# Side-chain replacements in a minibinder for TrpR, YerC/YecD

The target is the bacterial protein TrpR, YerC/YecD.

Target sequence: MELEKQLQSKETRELARAILRLRNEEEALMFFRDLFTLEELADASRRWAVARMLEKKMTFDEIERKTGMSSATIARVNYWIHHGMGGYKLMLKRCS

Starting binder sequence: SKRLARLARGGKWTRAELEEDLEDQIKEMGEFRADMNRYISWMASKAMKKTSSKKDKKAIRKEAKAKKKEIKKFVKEIVKMFKKKFAAQ

Backbone model:
């Protein structure tokens, strides 16, 4: 409950607006490296890769072997693509 | 993470490693269910604040309950799949 309220916070909205001002890949990598630990960034990157592989209809076993993500995490990403806020669907369409 | 380290090492996993991985995945699905329930409740609360209609609020609560029921079923089916794969090893 409290964590979901964070999405509405001034802090979170300000972060979202900062992300909108990134101009290219280099700037995004600089900001993300400063903002996240390497583990956090790697986890996010693998989740995005999983989402792309699911769009291509890869099996859970294939995705697990390629990314090292557990079947549980892959199932969670898949579920969230269809039942979350729509952010995965939006970006999958834009990056296709 | 322990999973990534085991994958980088290569070779067959020990029985203990397989059991630990199963337990970790089941725990992850439980945490996911809790997270989805919080999200569903938050979205329902936001939607109810946008209306004064008792009929609309009732429909919003019904939909949230249905979504929580769907996630419970989804998690149970995924956990069942994990246990079946483990038992086949």

All structures here are predicted, and each verdict on binding is computed from them rather than measured.

## 1. Leu7Gln

What happens when Leu7, in the binder's first helix, becomes a polar glutamine?

Prediction: Binding is essentially unchanged. Leucine rests against the target's Gly68, whereas glutamine hydrogen-bonds to the backbone of target Glu64, apparently an even trade. The starting design remains the baseline, the best design so far.

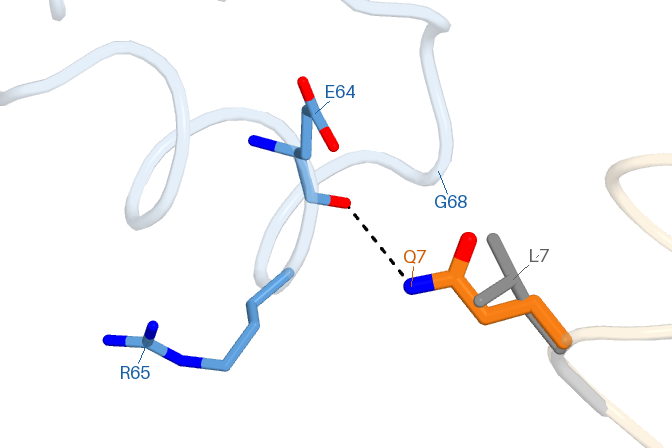
Leu7Gln, with the old side chain in gray, the new one in orange, and target Glu64, Arg65 and Gly68 in blue. Here and below, any dashes link polar atoms that lie close in one sampled model; the text counts only contacts that most of the models share.

## 2. Leu4Ala

Does shortening the binder's nearby Leu4 to alanine matter?

Prediction: The replacement is expected to be harmless. Leu4 also touches target Gly68, while alanine makes no steady contact, suggesting that this leucine contributes little by itself. The baseline stays.

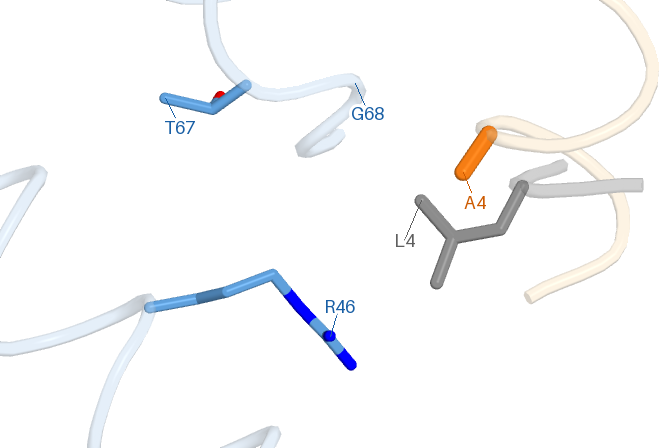
Leu4Ala beside target Arg46, Thr67 and Gly68.

## 3. Tyr39Phe

What if Tyr39, in the binder's second helix, becomes phenylalanine?

Prediction: Modelled affinity is about the same. Both rings lie against target Glu4, Trp80, Gly84 and Met85, so the tyrosine hydroxyl appears dispensable. The baseline keeps Tyr39.

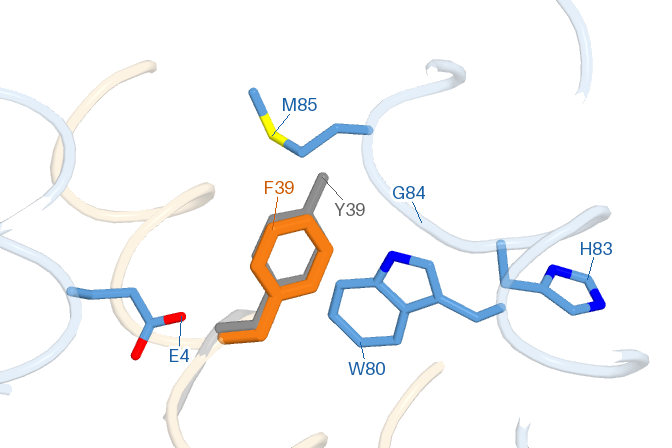
Tyr39Phe with target Glu4, Trp80, His83, Gly84 and Met85.

## 4. Phe74Tyr

How does the opposite replacement fare at Phe74, in the binder's third helix?

Prediction: This variant is a better predicted binder. Tyrosine keeps the ring's contacts with target Ala75 and Tyr79 and adds hydrogen bonds to the Ala75 backbone and to Asn78. Binder Met81 also meets target Phe60. Adding polar bonds without sacrificing packing plausibly explains the gain, and Tyr74 joins the baseline.

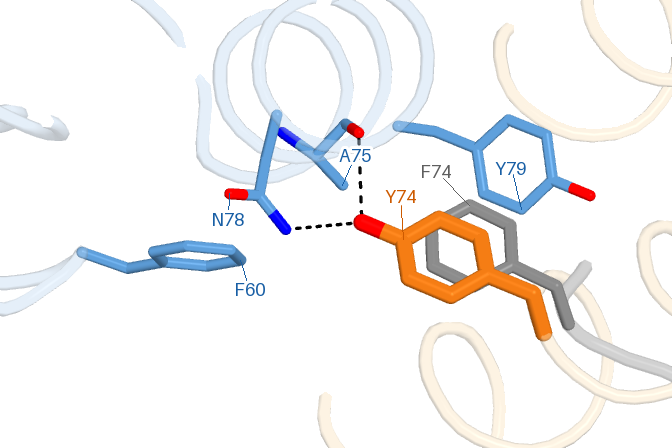
Phe74Tyr among target Phe60, Ala75, Asn78 and Tyr79.

## 5. Lys46Ile

What does a hydrophobic isoleucine do in place of Lys46, in the binder's second helix?

Prediction: Computed binding is largely unchanged. Either side chain only grazes target Gln8, so the position is probably too peripheral for this swap to matter. Lys46 stays.

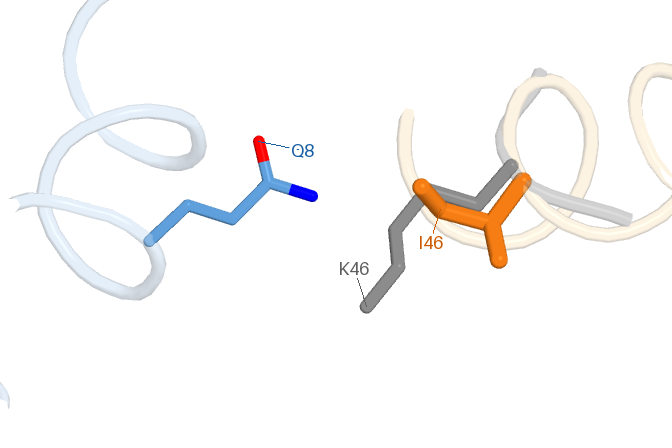
Lys46Ile near target Gln8.

## 6. Tyr39Trp

How does a larger ring, tryptophan, fare at binder position 39?

Prediction: It is expected neither to help nor to hurt. Tryptophan keeps target Glu4, Trp80 and Met85 as neighbours and exchanges Gly84 for Leu7. Elsewhere, binder Glu28 loses its hydrogen bond to target Ser70 and its packing against Thr73, while binder Asp35 no longer sits near the like-charged target Glu4. These shifts may offset one another, and the baseline stands.

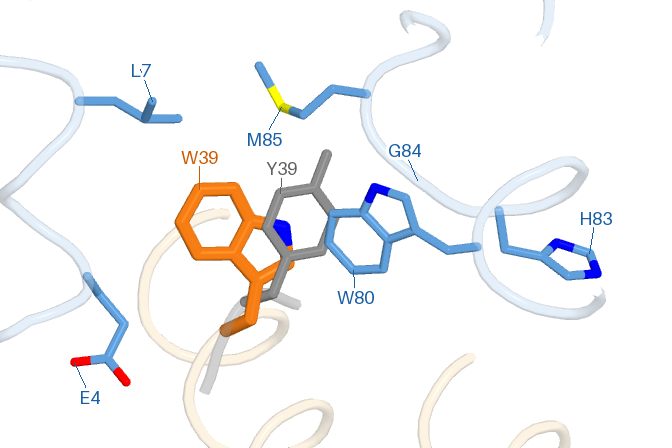
Tyr39Trp with target Glu4, Leu7, Trp80, Gly84 and Met85.

## 7. Tyr39Arg

And if the same binder position holds a positively charged arginine?

Prediction: Modelled binding is again about level. Arginine lies along target Glu4 and Trp80, giving up Gly84 and Met85 for a salt bridge to Glu4 and a hydrogen bond to the His83 backbone. Binder Ile78 gains contact with target Phe60, and binder Glu28 and Asp35 change as they do with tryptophan. The position seems to accept varied large side chains, and Tyr39 remains.

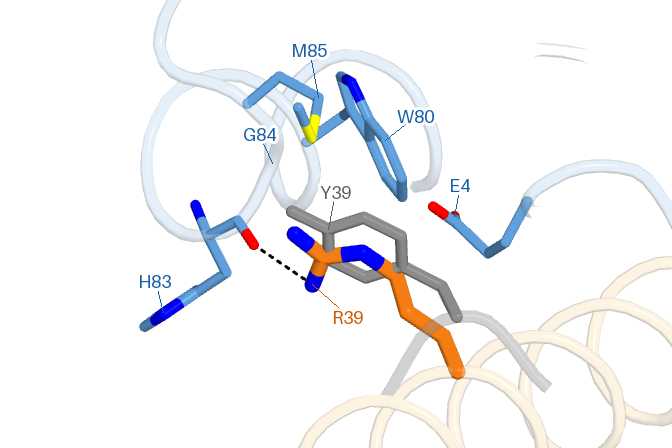
Tyr39Arg with target Glu4, Trp80, His83, Gly84 and Met85.

## 8. Glu28Tyr

What follows when the acidic Glu28, in the binder's second helix, becomes tyrosine?

Prediction: Expected affinity hardly moves. Glutamate's hydrogen bonds to target Ser70 and Thr73 and its salt bridge with Arg76 disappear, but the ring still covers Ala72, Thr73 and Arg76. Binder Leu4 leaves target Gly68, while binder Asp35 takes over the pairing with target Arg76, which may compensate. Glu28 is retained.

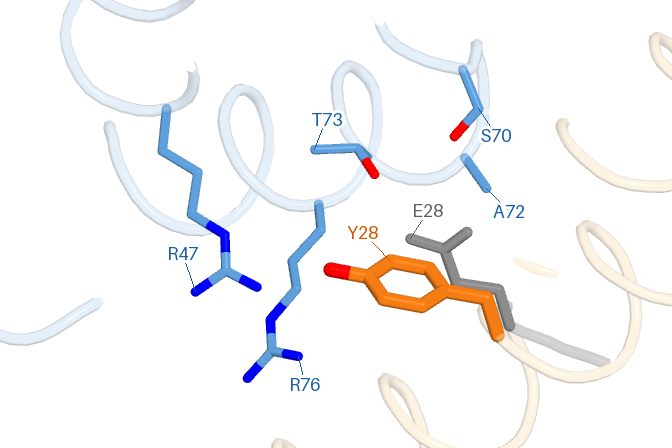
Glu28Tyr beside target Ser70, Ala72, Thr73 and Arg76.

## 9. Met36Tyr

How does tyrosine compare with the flexible Met36, further along that binder helix?

Prediction: The replacement is expected to enhance affinity. Like methionine, tyrosine contacts target Tyr79 and Trp80, but it also reaches His83 and hydrogen-bonds to its backbone. A ring with a polar tip probably suits this aromatic patch.

Elsewhere, binder Trp42 gains contact with target Leu7, and binder Ile71 forms a backbone hydrogen bond to target Tyr79. Binder Glu28 and Tyr39 lose packing against target Arg76 and Glu4, respectively. The baseline now carries Met36Tyr + Phe74Tyr.

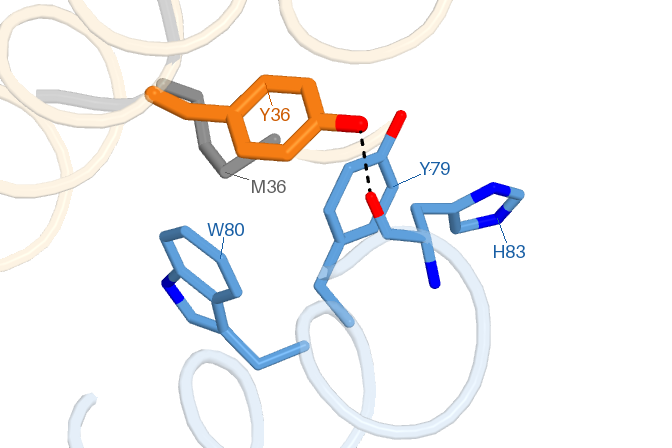
Met36Tyr with target Tyr79, Trp80 and His83.

## 10. Gln25Thr

What if Gln25, also in the binder's second helix, becomes the shorter but still polar threonine?

Prediction: Computed binding is reduced. Glutamine nestles against target Ser70 and Ala72 and hydrogen-bonds to the backbone of Ser71 and Ala72. Threonine keeps only the Ala72 packing, probably lacking the reach for those bonds. The salt bridge from binder Arg3 to target Glu64 goes too, as does the bond from binder Ile71 to target Tyr79. Gln25 stays.

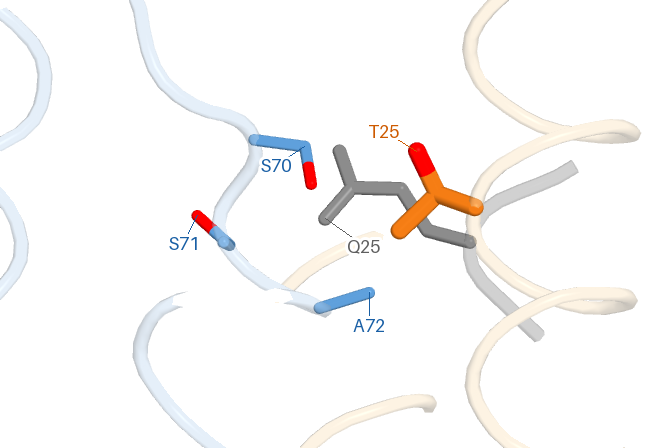
Gln25Thr beside target Ser70, Ser71 and Ala72.

## 11. Phe82Leu

What is the effect of leucine in place of Phe82, in the binder's third helix?

Prediction: Leucine is expected to help. Phenylalanine sits against target Ser71 and Ala72, whereas leucine merely brushes Ser71. The contacts do not explain the gain, although a smaller side chain might ease crowding. Leu82 enters the baseline alongside Tyr36 and Tyr74.

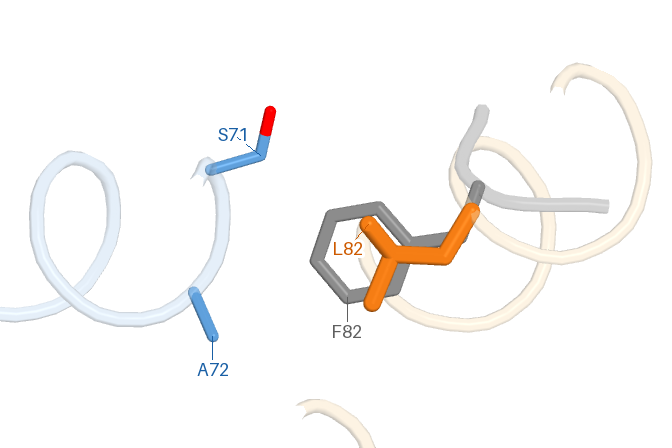
Phe82Leu near target Ser71 and Ala72.

## 12. Phe32Glu

Phe32, in the binder's second helix, faces target Arg76, so what happens when it becomes glutamate?

Prediction: The variant is a poorer predicted binder. The ring lies across target Arg76, Tyr79 and Trp80. Glutamate stays against Arg76, forms a salt bridge with it and hydrogen-bonds to Trp80, and binder Tyr74 regains a bond to target Asn78 that is absent from the current baseline. These polar gains apparently cannot repay the lost aromatic packing, and Phe32 is kept.

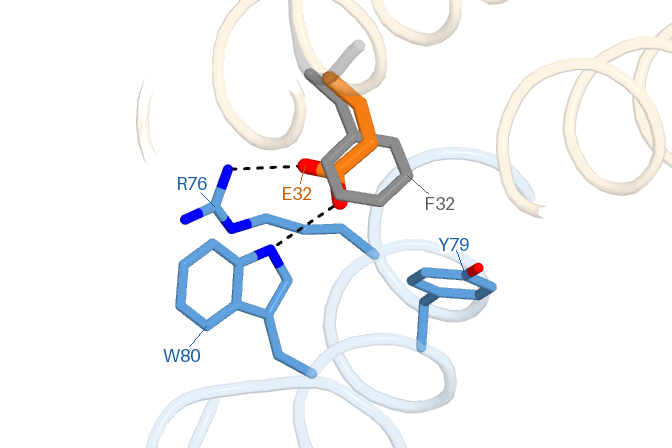
Phe32Glu with target Arg76, Tyr79 and Trp80.

## 13. Trp42Tyr

Does it matter whether position 42, in the binder's second helix, holds tryptophan or tyrosine?

Prediction: The two are similar predicted binders. Tryptophan spans target Glu4, Lys5, Leu7 and Gln8. Tyrosine keeps Glu4 and Lys5, loses Leu7 and hydrogen-bonds to Gln8, perhaps making up for its smaller surface. The baseline keeps Trp42.

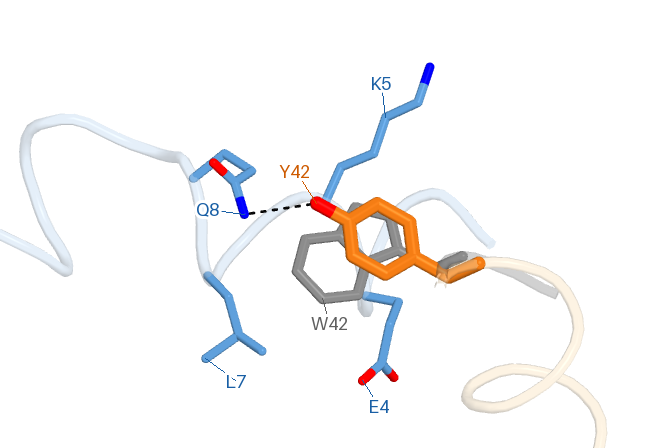
Trp42Tyr beside target Glu4, Lys5, Leu7 and Gln8.

## 14. Tyr74Lys

How does lysine perform in place of the binder's Tyr74?

Prediction: It is expected to reduce affinity. Lysine still touches target Tyr79 but loses both the packing and the backbone hydrogen bond at Ala75. Binder Met29 also parts from target Ala75, and binder Ile71 loses its bond to target Tyr79. Together with the phenylalanine comparison, this suggests that the site prefers a ring bearing a hydroxyl. Tyr74 remains.

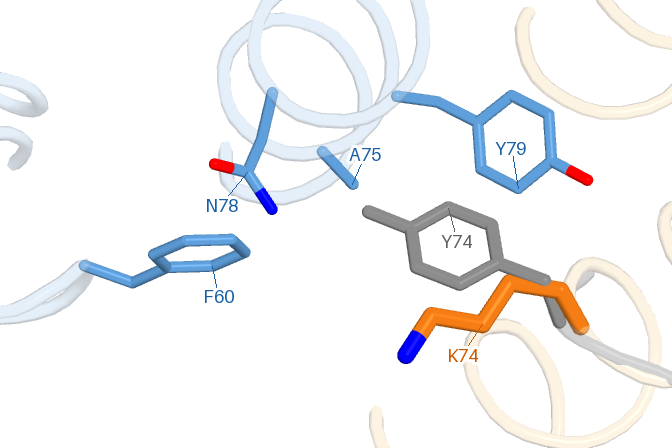
Tyr74Lys among target Phe60, Ala75, Asn78 and Tyr79.

## 15. Glu28Phe

What if the binder's Glu28 becomes a wholly nonpolar phenylalanine?

Prediction: The replacement is expected to be harmless. Hydrogen bonding to target Thr73 is lost, but the ring keeps contact with Ala72 and Thr73 and adds Arg76. Binder Tyr74 bonds to target Asn78, while binder Leu4 leaves target Gly68. As with tyrosine here, packing seems able to stand in for polar bonds. The baseline is unaltered.

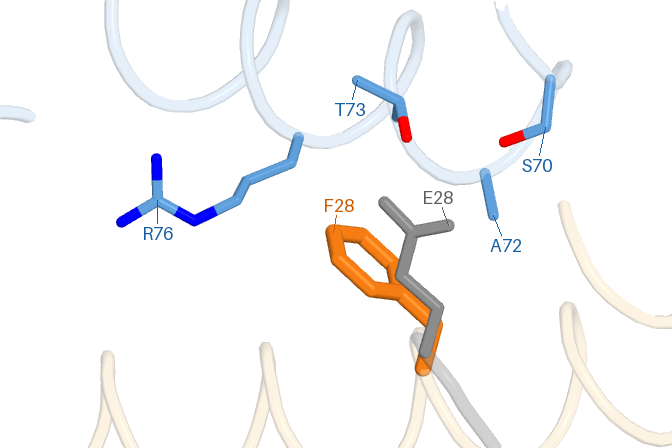
Glu28Phe with target Ser70, Ala72, Thr73 and Arg76.

## 16. Asp35Phe

What does phenylalanine do in place of Asp35, in the binder's second helix?

Prediction: Modelled binding is about unchanged. The replacement removes a negative charge near target Glu4 and sets a ring against Trp80. Binder Glu28, Tyr74 and Met81 gain contacts with target Arg76, Asn78 and Phe60, respectively, but binder Trp42 slips away from target Leu7 and Gln8. Gains and losses may cancel, and Asp35 stays.

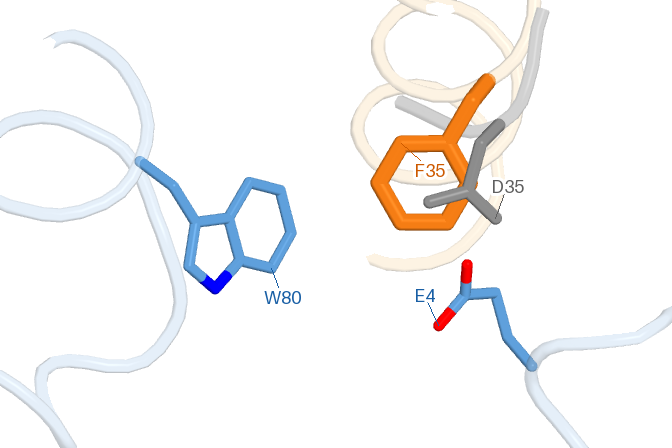
Asp35Phe near target Glu4 and Trp80.

## 17. Arg3Tyr

What happens when Arg3, in the binder's first helix, becomes tyrosine?

Prediction: Tyrosine is expected to hurt. Arginine forms a salt bridge with target Glu64, hydrogen-bonds to the Gly68 backbone and leans on Ser70, whereas tyrosine finds no steady partner. Binder Leu4 and Leu7 also lose target Gly68, and binder Glu28 loses packing against target Thr73. Arg3 probably tethers the first helix to the target, and it is retained.

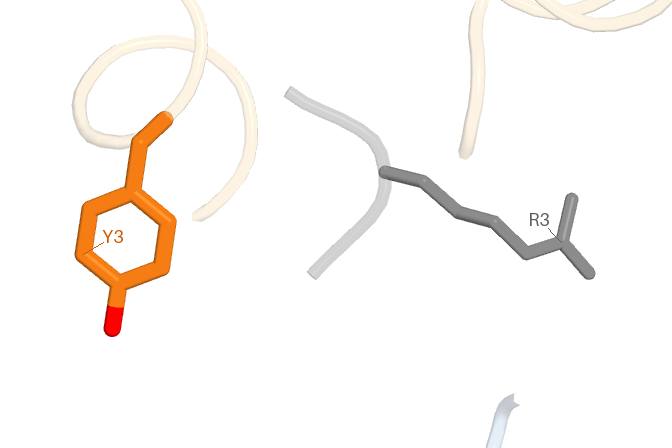
Arg3Tyr, with the old binder overlaid on the new pose and no target residue near enough to draw.

## 18. Gln25Phe

How does a bulky phenylalanine compare with the binder's Gln25?

Prediction: Computed binding is greatly reduced. The ring touches target Ser71 and Ala72 but cannot supply glutamine's hydrogen bonds to their backbone. Binder Arg3 loses its bonds to target Glu64 and Gly68, and binder Leu7 its contact with that glycine, although binder Tyr74 gains a bond to target Asn78. Threonine forfeits the same backbone bonds, so added bulk may explain the larger penalty here. The baseline keeps Gln25.

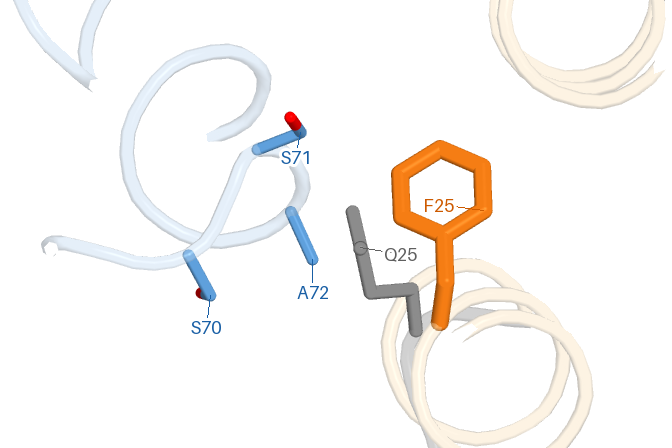
Gln25Phe beside target Ser70, Ser71 and Ala72.

## 19. Met81Ala

Does trimming Met81, in the binder's third helix, to alanine make a difference?

Prediction: Expected affinity stays much the same. Methionine only skims target Phe60 and Ser71, and alanine has no lasting contact. Binder Leu4 picks up target Arg46, while binder Lys85 loses a hydrogen bond to target Ser71. Position 81 appears marginal, and the baseline stands.

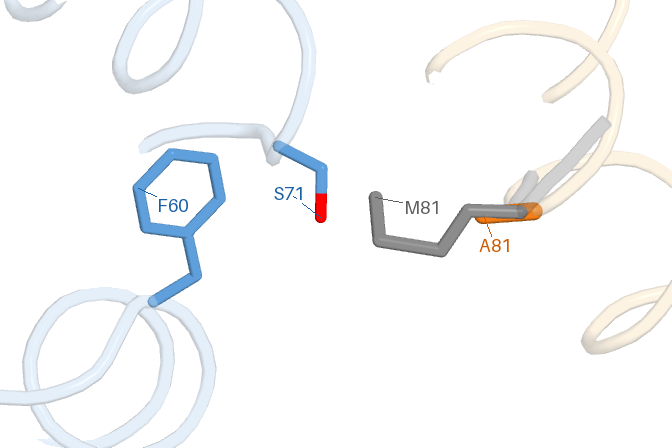
Met81Ala near target Phe60 and Ser71.

## What this target wants from a binder

The best design carries Met36Tyr + Phe74Tyr + Phe82Leu. It is a far better predicted binder than the starting design, and its interface is modelled with confidence.

Final binder sequence: SKRLARLARGGKWTRAELEEDLEDQIKEMGEFRADYNRYISWMASKAMKKTSSKKDKKAIRKEAKAKKKEIKKYVKEIVKMLKKKFAAQ

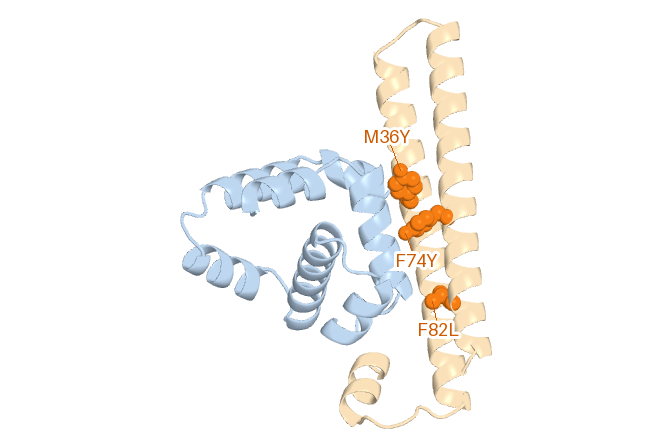
The final complex, with the target in pale blue, the binder in pale orange, and side chains that differ from the start as orange spheres.

Around the target's Gly68 to Ser70 loop, the predictions favor polar binder side chains with enough reach: glutamine at 25 for the backbone of target Ser71 and Ala72, and arginine at 3 for target Glu64 and Gly68. Along the target helix from Ala75 to His83, they favor aromatic rings: phenylalanine at binder position 32, and tyrosines at 36 and 74, which combine packing with hydrogen bonds to the target's backbone. At binder position 82 they prefer leucine to phenylalanine, despite its lighter contact.

Binder positions 4, 7, 28, 35, 39, 42, 46 and 81 tolerate the replacements tried, with no clear predicted gain. The predictions argue against threonine and especially phenylalanine at 25, against tyrosine at 3, and against trading the rings at 32 and 74 for charged side chains, even where, as at 32, a new salt bridge forms.